The target is a STAS/SEC14 domain-containing protein from Nesterenkonia.

Target sequence: MIEILQSPDHVVAIRVSGEVDKQEWENVTAAVGEALEEHEQVSMYINLADLDSMTAGAVLEDTKFSLKNLGNLDQFARIAVVATADWVEKATTAGEKLLPGAETKVFSPSEDEAALAWATGS

Starting minibinder: HISREAIEYYGKEAFPRSLTPRRLRRLREAARKSPEERERVIDEVAREILREFLAEVRRMEAAEAAAQ

A model of the two together, with the target as the first chain:
Amino acid sequence: MIEILQSPDHVVAIRVSGEVDKQEWENVTAAVGEALEEHEQVSMYINLADLDSMTAGAVLEDTKFSLKNLGNLDQFARIAVVATADWVEKATTAGEKLLPGAETKVFSPSEDEAALAWATGS
Amino acid sequence: HISREAIEYYGKEAFPRSLTPRRLRRLREAARKSPEERERVIDEVAREILREFLAEVRRMEAAEAAAQ
Repeated sequence: MIEILQSPDHVVAIRVSGEVDKQEWENVTAAVGEALEEHEQVSMYINLADLDSMTAGAVLEDTKFSLKNLGNLDQFARIAVVATADWVEKATTAGEKLLPGAETKVFSPSEDEAALAWATGS
Repeated sequence: HISREAIEYYGKEAFPRSLTPRRLRRLREAARKSPEERERVIDEVAREILREFLAEVRRMEAAEAAAQ
């Protein structure tokens, strides 16, 4: 499930839990598209701490979105990701690769408020 | 469904590796033709990448099972 949180107009903030399907991901990409109509750059806050899985359709839509944005990567200013400490440790955290032109940071769940503030530009 | 562990591997390694010069050229050329052609090629490339990723996950799961 994806919840779109209240945030400044240039930030798309989401909280993810359980399983994510294609429609839920499409709602997020629509929100990003709307923000880009009003702003030269968009930032994101993505909390994945409670994510369990994604459907193949959701991964496909994420992949399509990434391919659509390869030529315009400077449209993203900051991307804050909140993930569990277990995942960060196990993943041998290459973490910050990233969209060229965007800053990306990974935060622990205890840093949730800092992650949103950072995505906002504070 | 695709687990969080597999999603993280996809984002860190499998997806970046899949962006070959040939695929990037296909996307660039389609974008010059029309919005409809761009969308069609994006869908084709995305499905190719996902298919390859899922096959890799199955091979990794089979190797883990054999090691136990």

Every structure and binding outcome described here comes from computation rather than experiment.

## Trial 1: Ile7 to Leu

Ile7, in the binder's first helix, rests against the target's Leu51, Ser53 and Met54. Leucine is predicted to be tolerated, and the starting design remains the reference, the best design so far. Leu7 loses Leu51 but keeps the others, and small new contacts elsewhere may compensate.

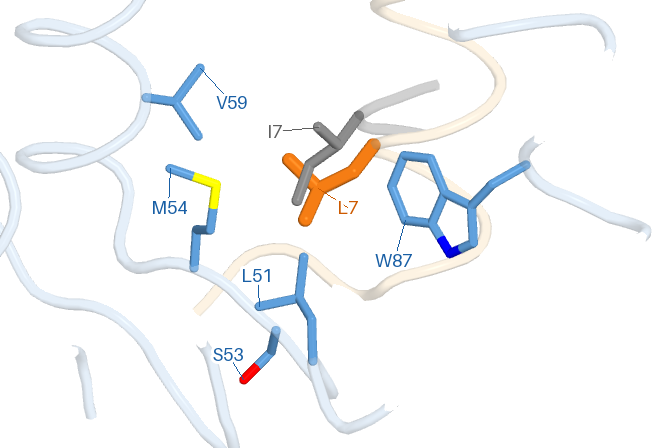
Ile7 to Leu, with the old side chain gray, the new one orange, and target residues including Leu51, Ser53 and Met54 blue. In every panel, a dashed line is a polar contact in that particular model; the discussion ignores those that don't recur across predictions.

## Trial 2: Arg4 to Lys, Lys12 to Arg

In helix 1, Arg4 hydrogen-bonds to the target backbone at Ala49, Leu51 and Asp52, while Lys12 grazes target Thr92. Predicted binding is essentially unchanged, so neither substitution is kept. Lys4 retains the Ala49 and Asp52 bonds, and Arg12 meets target Lys90. Both swaps preserve charge, which may limit their effect.

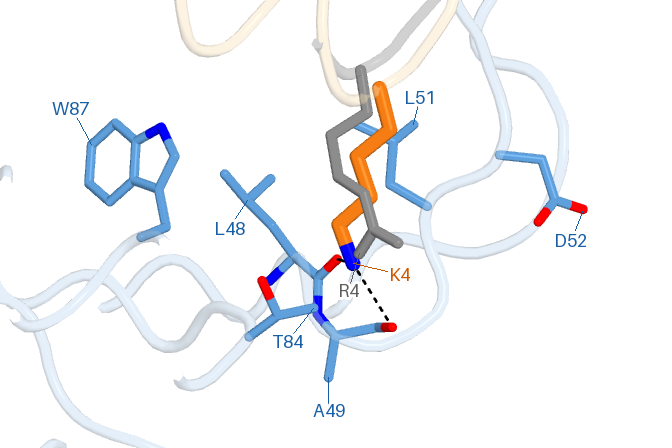
Arg4 to Lys beside target Ala49, Leu51 and Asp52.

## Trial 3: Glu8 to Asp, Ala46 to Thr

Glu8 in helix 1 brushes target Trp87, and Ala46 in helix 3 sits against target Thr63 and Lys64. The pair brings a large predicted loss and is dropped. No reliable bound arrangement emerges. Branched threonine may crowd the target helix, but its effect cannot be separated from that of Asp8.

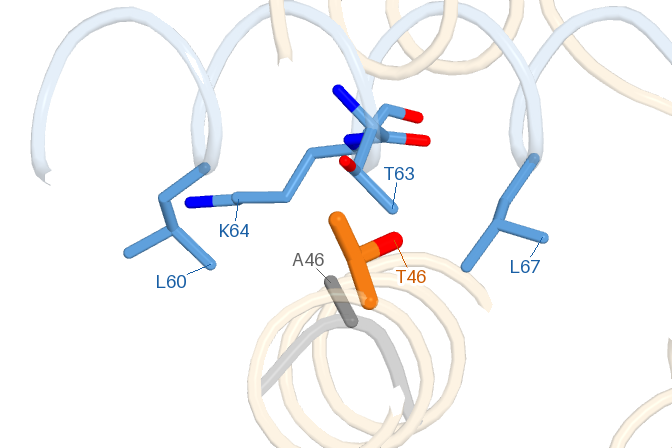
Ala46 to Thr, laid onto the reference pose, near target Thr63 and Lys64.

## Trial 4: Glu8 to Phe

The binder's Glu8 has only marginal contact with target Trp87. Phenylalanine is predicted to boost binding, and this variant becomes the reference. The ring lies against target Leu48, Trp87, Lys90 and Ala91, a largely nonpolar patch that probably suits it better than a carboxylate. Binder Lys12 and Pro16 also pick up target Thr93 and Lys97, respectively.

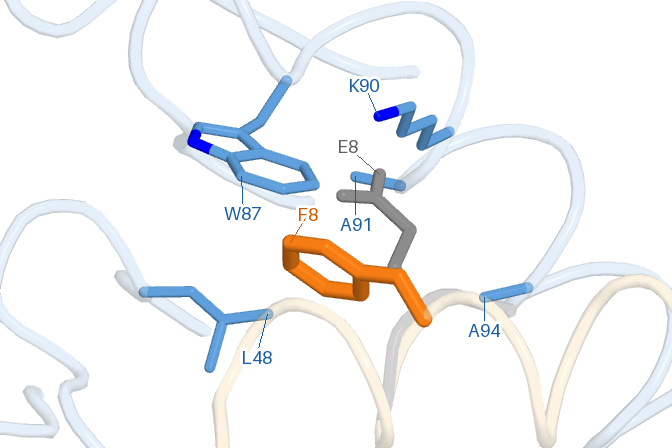
Glu8 to Phe among target Leu48, Trp87, Lys90 and Ala91.

## Trial 5: Phe15 to Leu

Phe15 in helix 1 contacts target Thr63, Ser66, Leu67 and Leu98. The leucine variant is expected to bind about equally well, and the reference stands. Of those partners, Leu15 keeps only Leu98. New contacts from binder Lys12 to target Lys90 and binder Pro16 to target Leu98 may offset the missing ring.

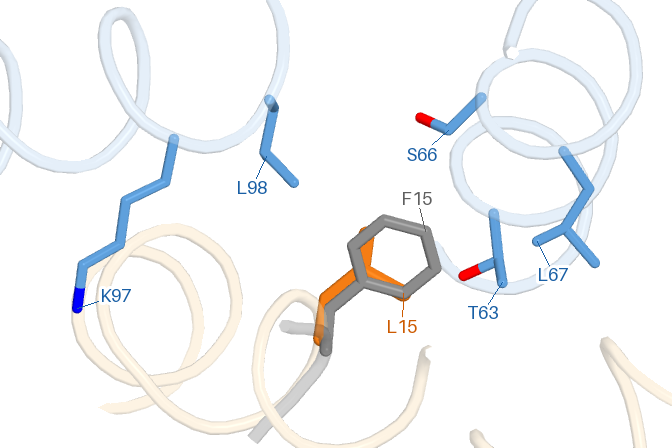
Phe15 to Leu with target Thr63, Ser66, Leu67 and Leu98.

## Trial 6: Glu5 to Asp, Ala46 to Pro

Glu5 in helix 1 leans on target Trp87, while Ala46 faces target Thr63 and Lys64. Together the substitutions are predicted to be severely damaging, and both are discarded. The binder can no longer be placed with confidence. Proline lacks a backbone NH and could disrupt helix 3, though Asp5 may contribute too.

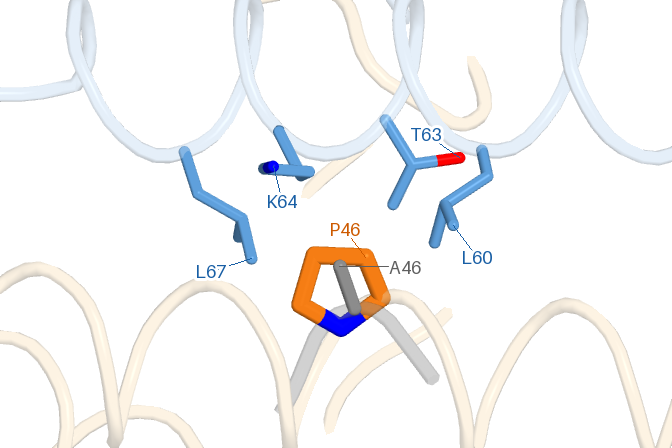
Ala46 to Pro, overlaid on the reference pose, near target Thr63 and Lys64.

## Trial 7: Lys12 to Phe

In the reference, Lys12 touches target Thr93. Replacing it gives a predicted gain, and Phe12 is carried forward. It contacts target Trp87, Ala91 and Val106, plausibly extending the nonpolar surface buried by binder Phe8, one turn away. Its neighbors adjust: Glu5 now hydrogen-bonds to target Trp87, and Phe8 gives up Ala91.

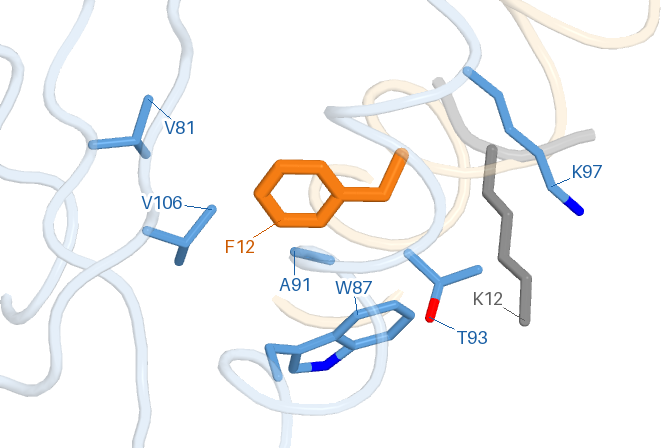
Lys12 to Phe with target Trp87, Ala91, Thr93 and Val106.

## Trial 8: Ile7 to Phe, Ala46 to Ile

Ile7 lies along target Leu51, Ser53 and Met54, and Ala46 against target Thr63 and Lys64. This variant is expected to be a much weaker binder and is set aside. Phe7 reaches target Leu51, Met54 and Val59, and Ile46 meets target Leu60, Lys64 and Leu67. Binder Ile2, Leu19 and Ile42 lose contacts, suggesting that extra bulk at either site shifts the fit.

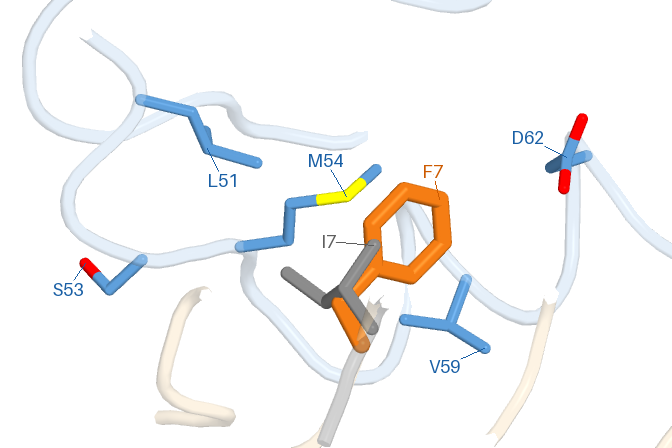
Ile7 to Phe near target Leu51, Met54 and Val59.

## Trial 9: Leu27 to Tyr, Leu50 to Met

Leu27 in helix 2 skims target Leu67 and Leu70, while Leu50 in helix 3 rests on target Val59 and Leu60. The pair is predicted to diminish binding, so both leucines stay. Tyr27 remains peripheral, and Met50 trades target Leu60 for Ala56. Losing that leucine contact could matter, but neither substitution is tested alone.

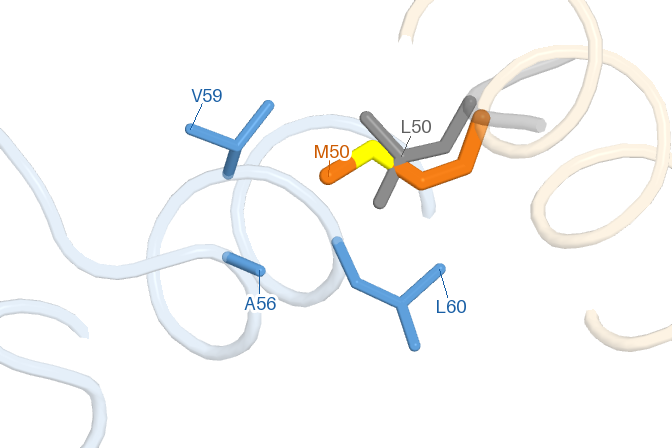
Leu50 to Met beside target Ala56, Val59 and Leu60.

## Trial 10: Ala63 to Glu

The binder's Ala63, late in helix 3, has no consistent target partner. Glutamate is predicted to be tolerated but is not adopted. It finds no partner either, which probably explains why the added charge matters little.

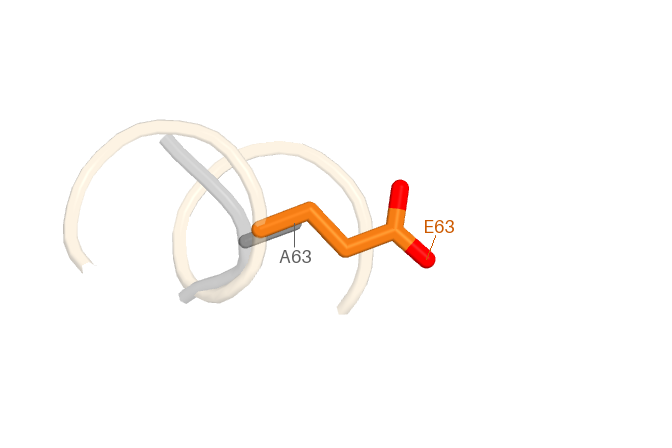
Ala63 to Glu, with no target residue near enough to draw.

## Trial 11: His1 to Gln

His1, in the binder's N-terminal loop, touches and hydrogen-bonds to target Glu19. Glutamine is predicted to be advantageous and joins the reference. It keeps those interactions and adds a hydrogen bond to target Ser53, while binder Arg4 settles against target Asp52. A flexible amide that both donates and accepts hydrogen bonds seems well suited to bridging these polar loop residues.

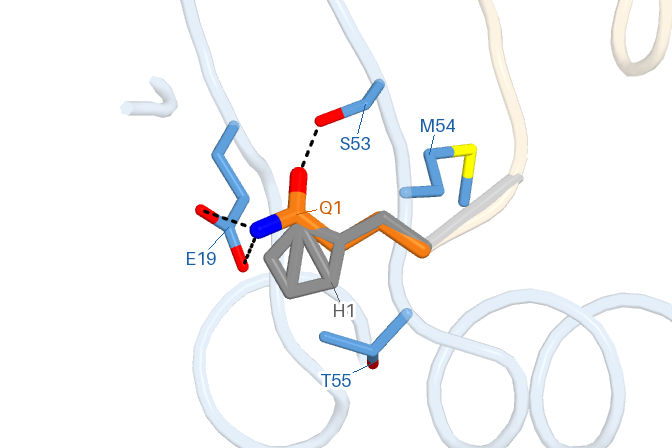
His1 to Gln with target Glu19 and Ser53.

## Trial 12: Ile7 to Val, Gly11 to Leu

Ile7 contacts target Leu51, Ser53 and Met54, whereas Gly11, a turn along helix 1, makes no lasting contact. The result is a predicted gain, and both substitutions enter the reference. Val7 keeps Leu51 and Met54, and Leu11 only grazes target Leu48, Asp62 and Ala94. These contacts hardly explain the gain. Replacing glycine may stabilize the helix, but credit belongs to the pair.

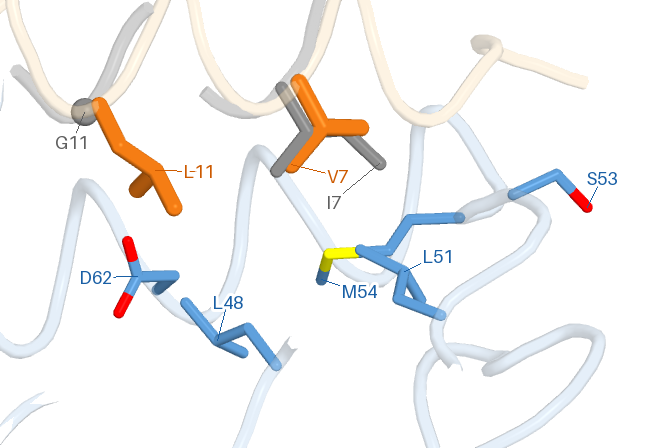
Ile7 to Val and Gly11 to Leu near target Leu48, Leu51, Met54 and Asp62.

## Trial 13: Arg38 to Asp

Arg38 in helix 3 lies against target Lys68 and hydrogen-bonds to its backbone. Reversing the charge leaves predicted binding about level, and the reference is unchanged. Asp38 has no persistent contact, so the arginine's interactions appear dispensable.

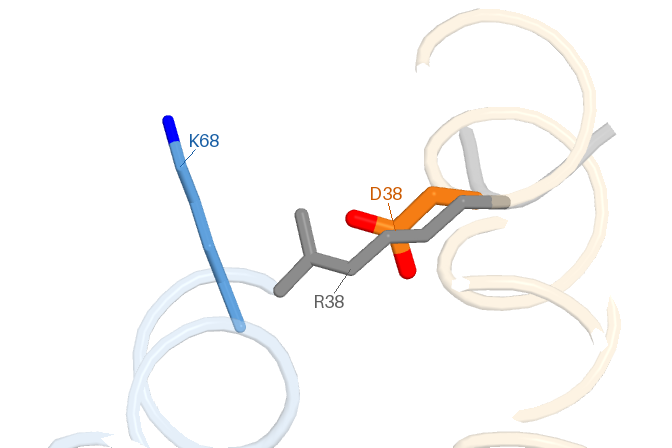
Arg38 to Asp beside target Lys68.

## Trial 14: Tyr10 to Gly

Tyr10 in helix 1 touches target Val59 and hydrogen-bonds to target Thr63. Removing the side chain is predicted to be tolerated, though the reference keeps tyrosine. Gly10 loses both interactions. Binder Ile49 gains contact with target Thr63 and Leu67, and binder Arg4 with target Thr84, perhaps making up the difference.

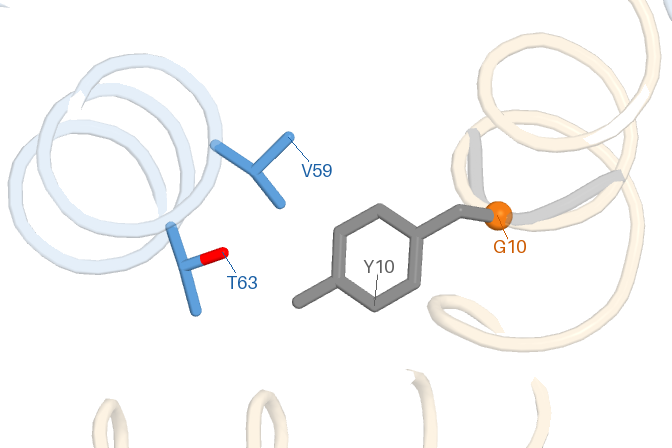
Tyr10 to Gly with target Val59 and Thr63.

## Trial 15: Glu39 to Ile

Glu39 in helix 3 makes only glancing contact with target Lys68 in the reference. There is no clear predicted gain or loss, and isoleucine is not retained. Ile39 does not engage the target, so its nonpolar side chain probably has little to bury.

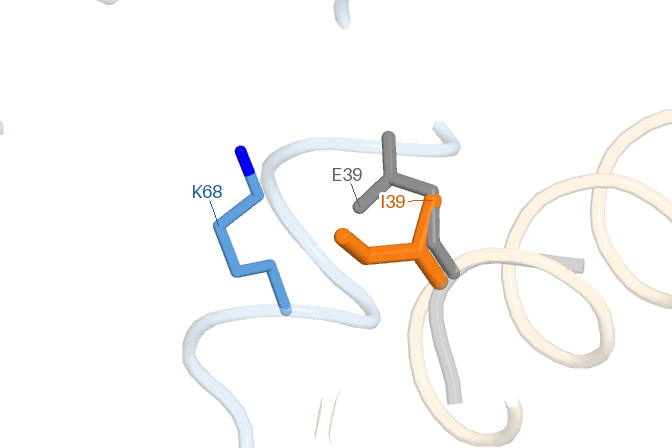
Glu39 to Ile near target Lys68.

## Trial 16: Glu39 to Gln

The same glutamate at the fringe of target Lys68 becomes a neutral amide. The variant is expected to be a comparable binder, leaving the reference in place. Gln39 also lacks a steady partner. Together with the isoleucine result, this suggests that the negative charge here contributes little.

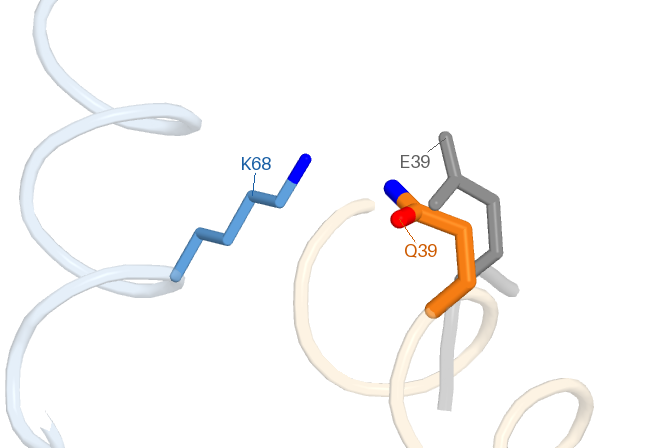
Glu39 to Gln near target Lys68.

## The resulting design and the target's preferences

The best design overall comes from trial 12: QISREAVFYYLFEAFPRSLTPRRLRRLREAARKSPEERERVIDEVAREILREFLAEVRRMEAAEAAAQ

It carries His1 to Gln, Ile7 to Val, Glu8 to Phe, Gly11 to Leu and Lys12 to Phe. Its interface is modelled with confidence, and it is expected to be a much stronger binder than the starting design.

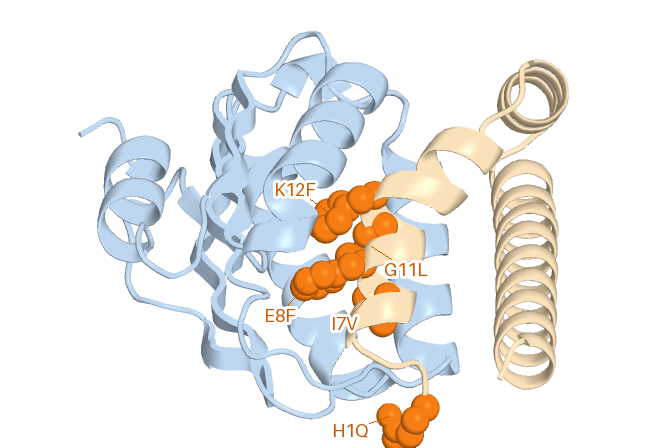
The final complex, with the target pale blue, the binder pale orange and the substituted side chains as orange spheres.

The predictions favor aromatic side chains at binder positions 8 and 12, covering the nonpolar patch around target Trp87, Leu48, Ala91 and Ala94. At its rim, binder Glu5 hydrogen-bonds to Trp87 and binder Glu13 forms a salt bridge with target Lys90. They also favor glutamine at position 1, bridging target Glu19 and Ser53, and the combination of valine at 7 with leucine at 11. Binder Ile2 and Arg4 hold the adjacent target loop through backbone hydrogen bonds to Met54 and Asp52.

In helix 3, the predictions favor keeping nonpolar Ile42, Val45, Ala46 and Leu50 against the target helix spanning Val59 to Lys68. Larger residues or proline at position 46 are best avoided: every such variant shows a large predicted loss, although each carries a second substitution. Tyr27 combined with Met50 is also disfavored. Binder positions 10, 15, 38, 39 and 63 tolerate the replacements tried without predicted benefit, even where modelled contacts disappear.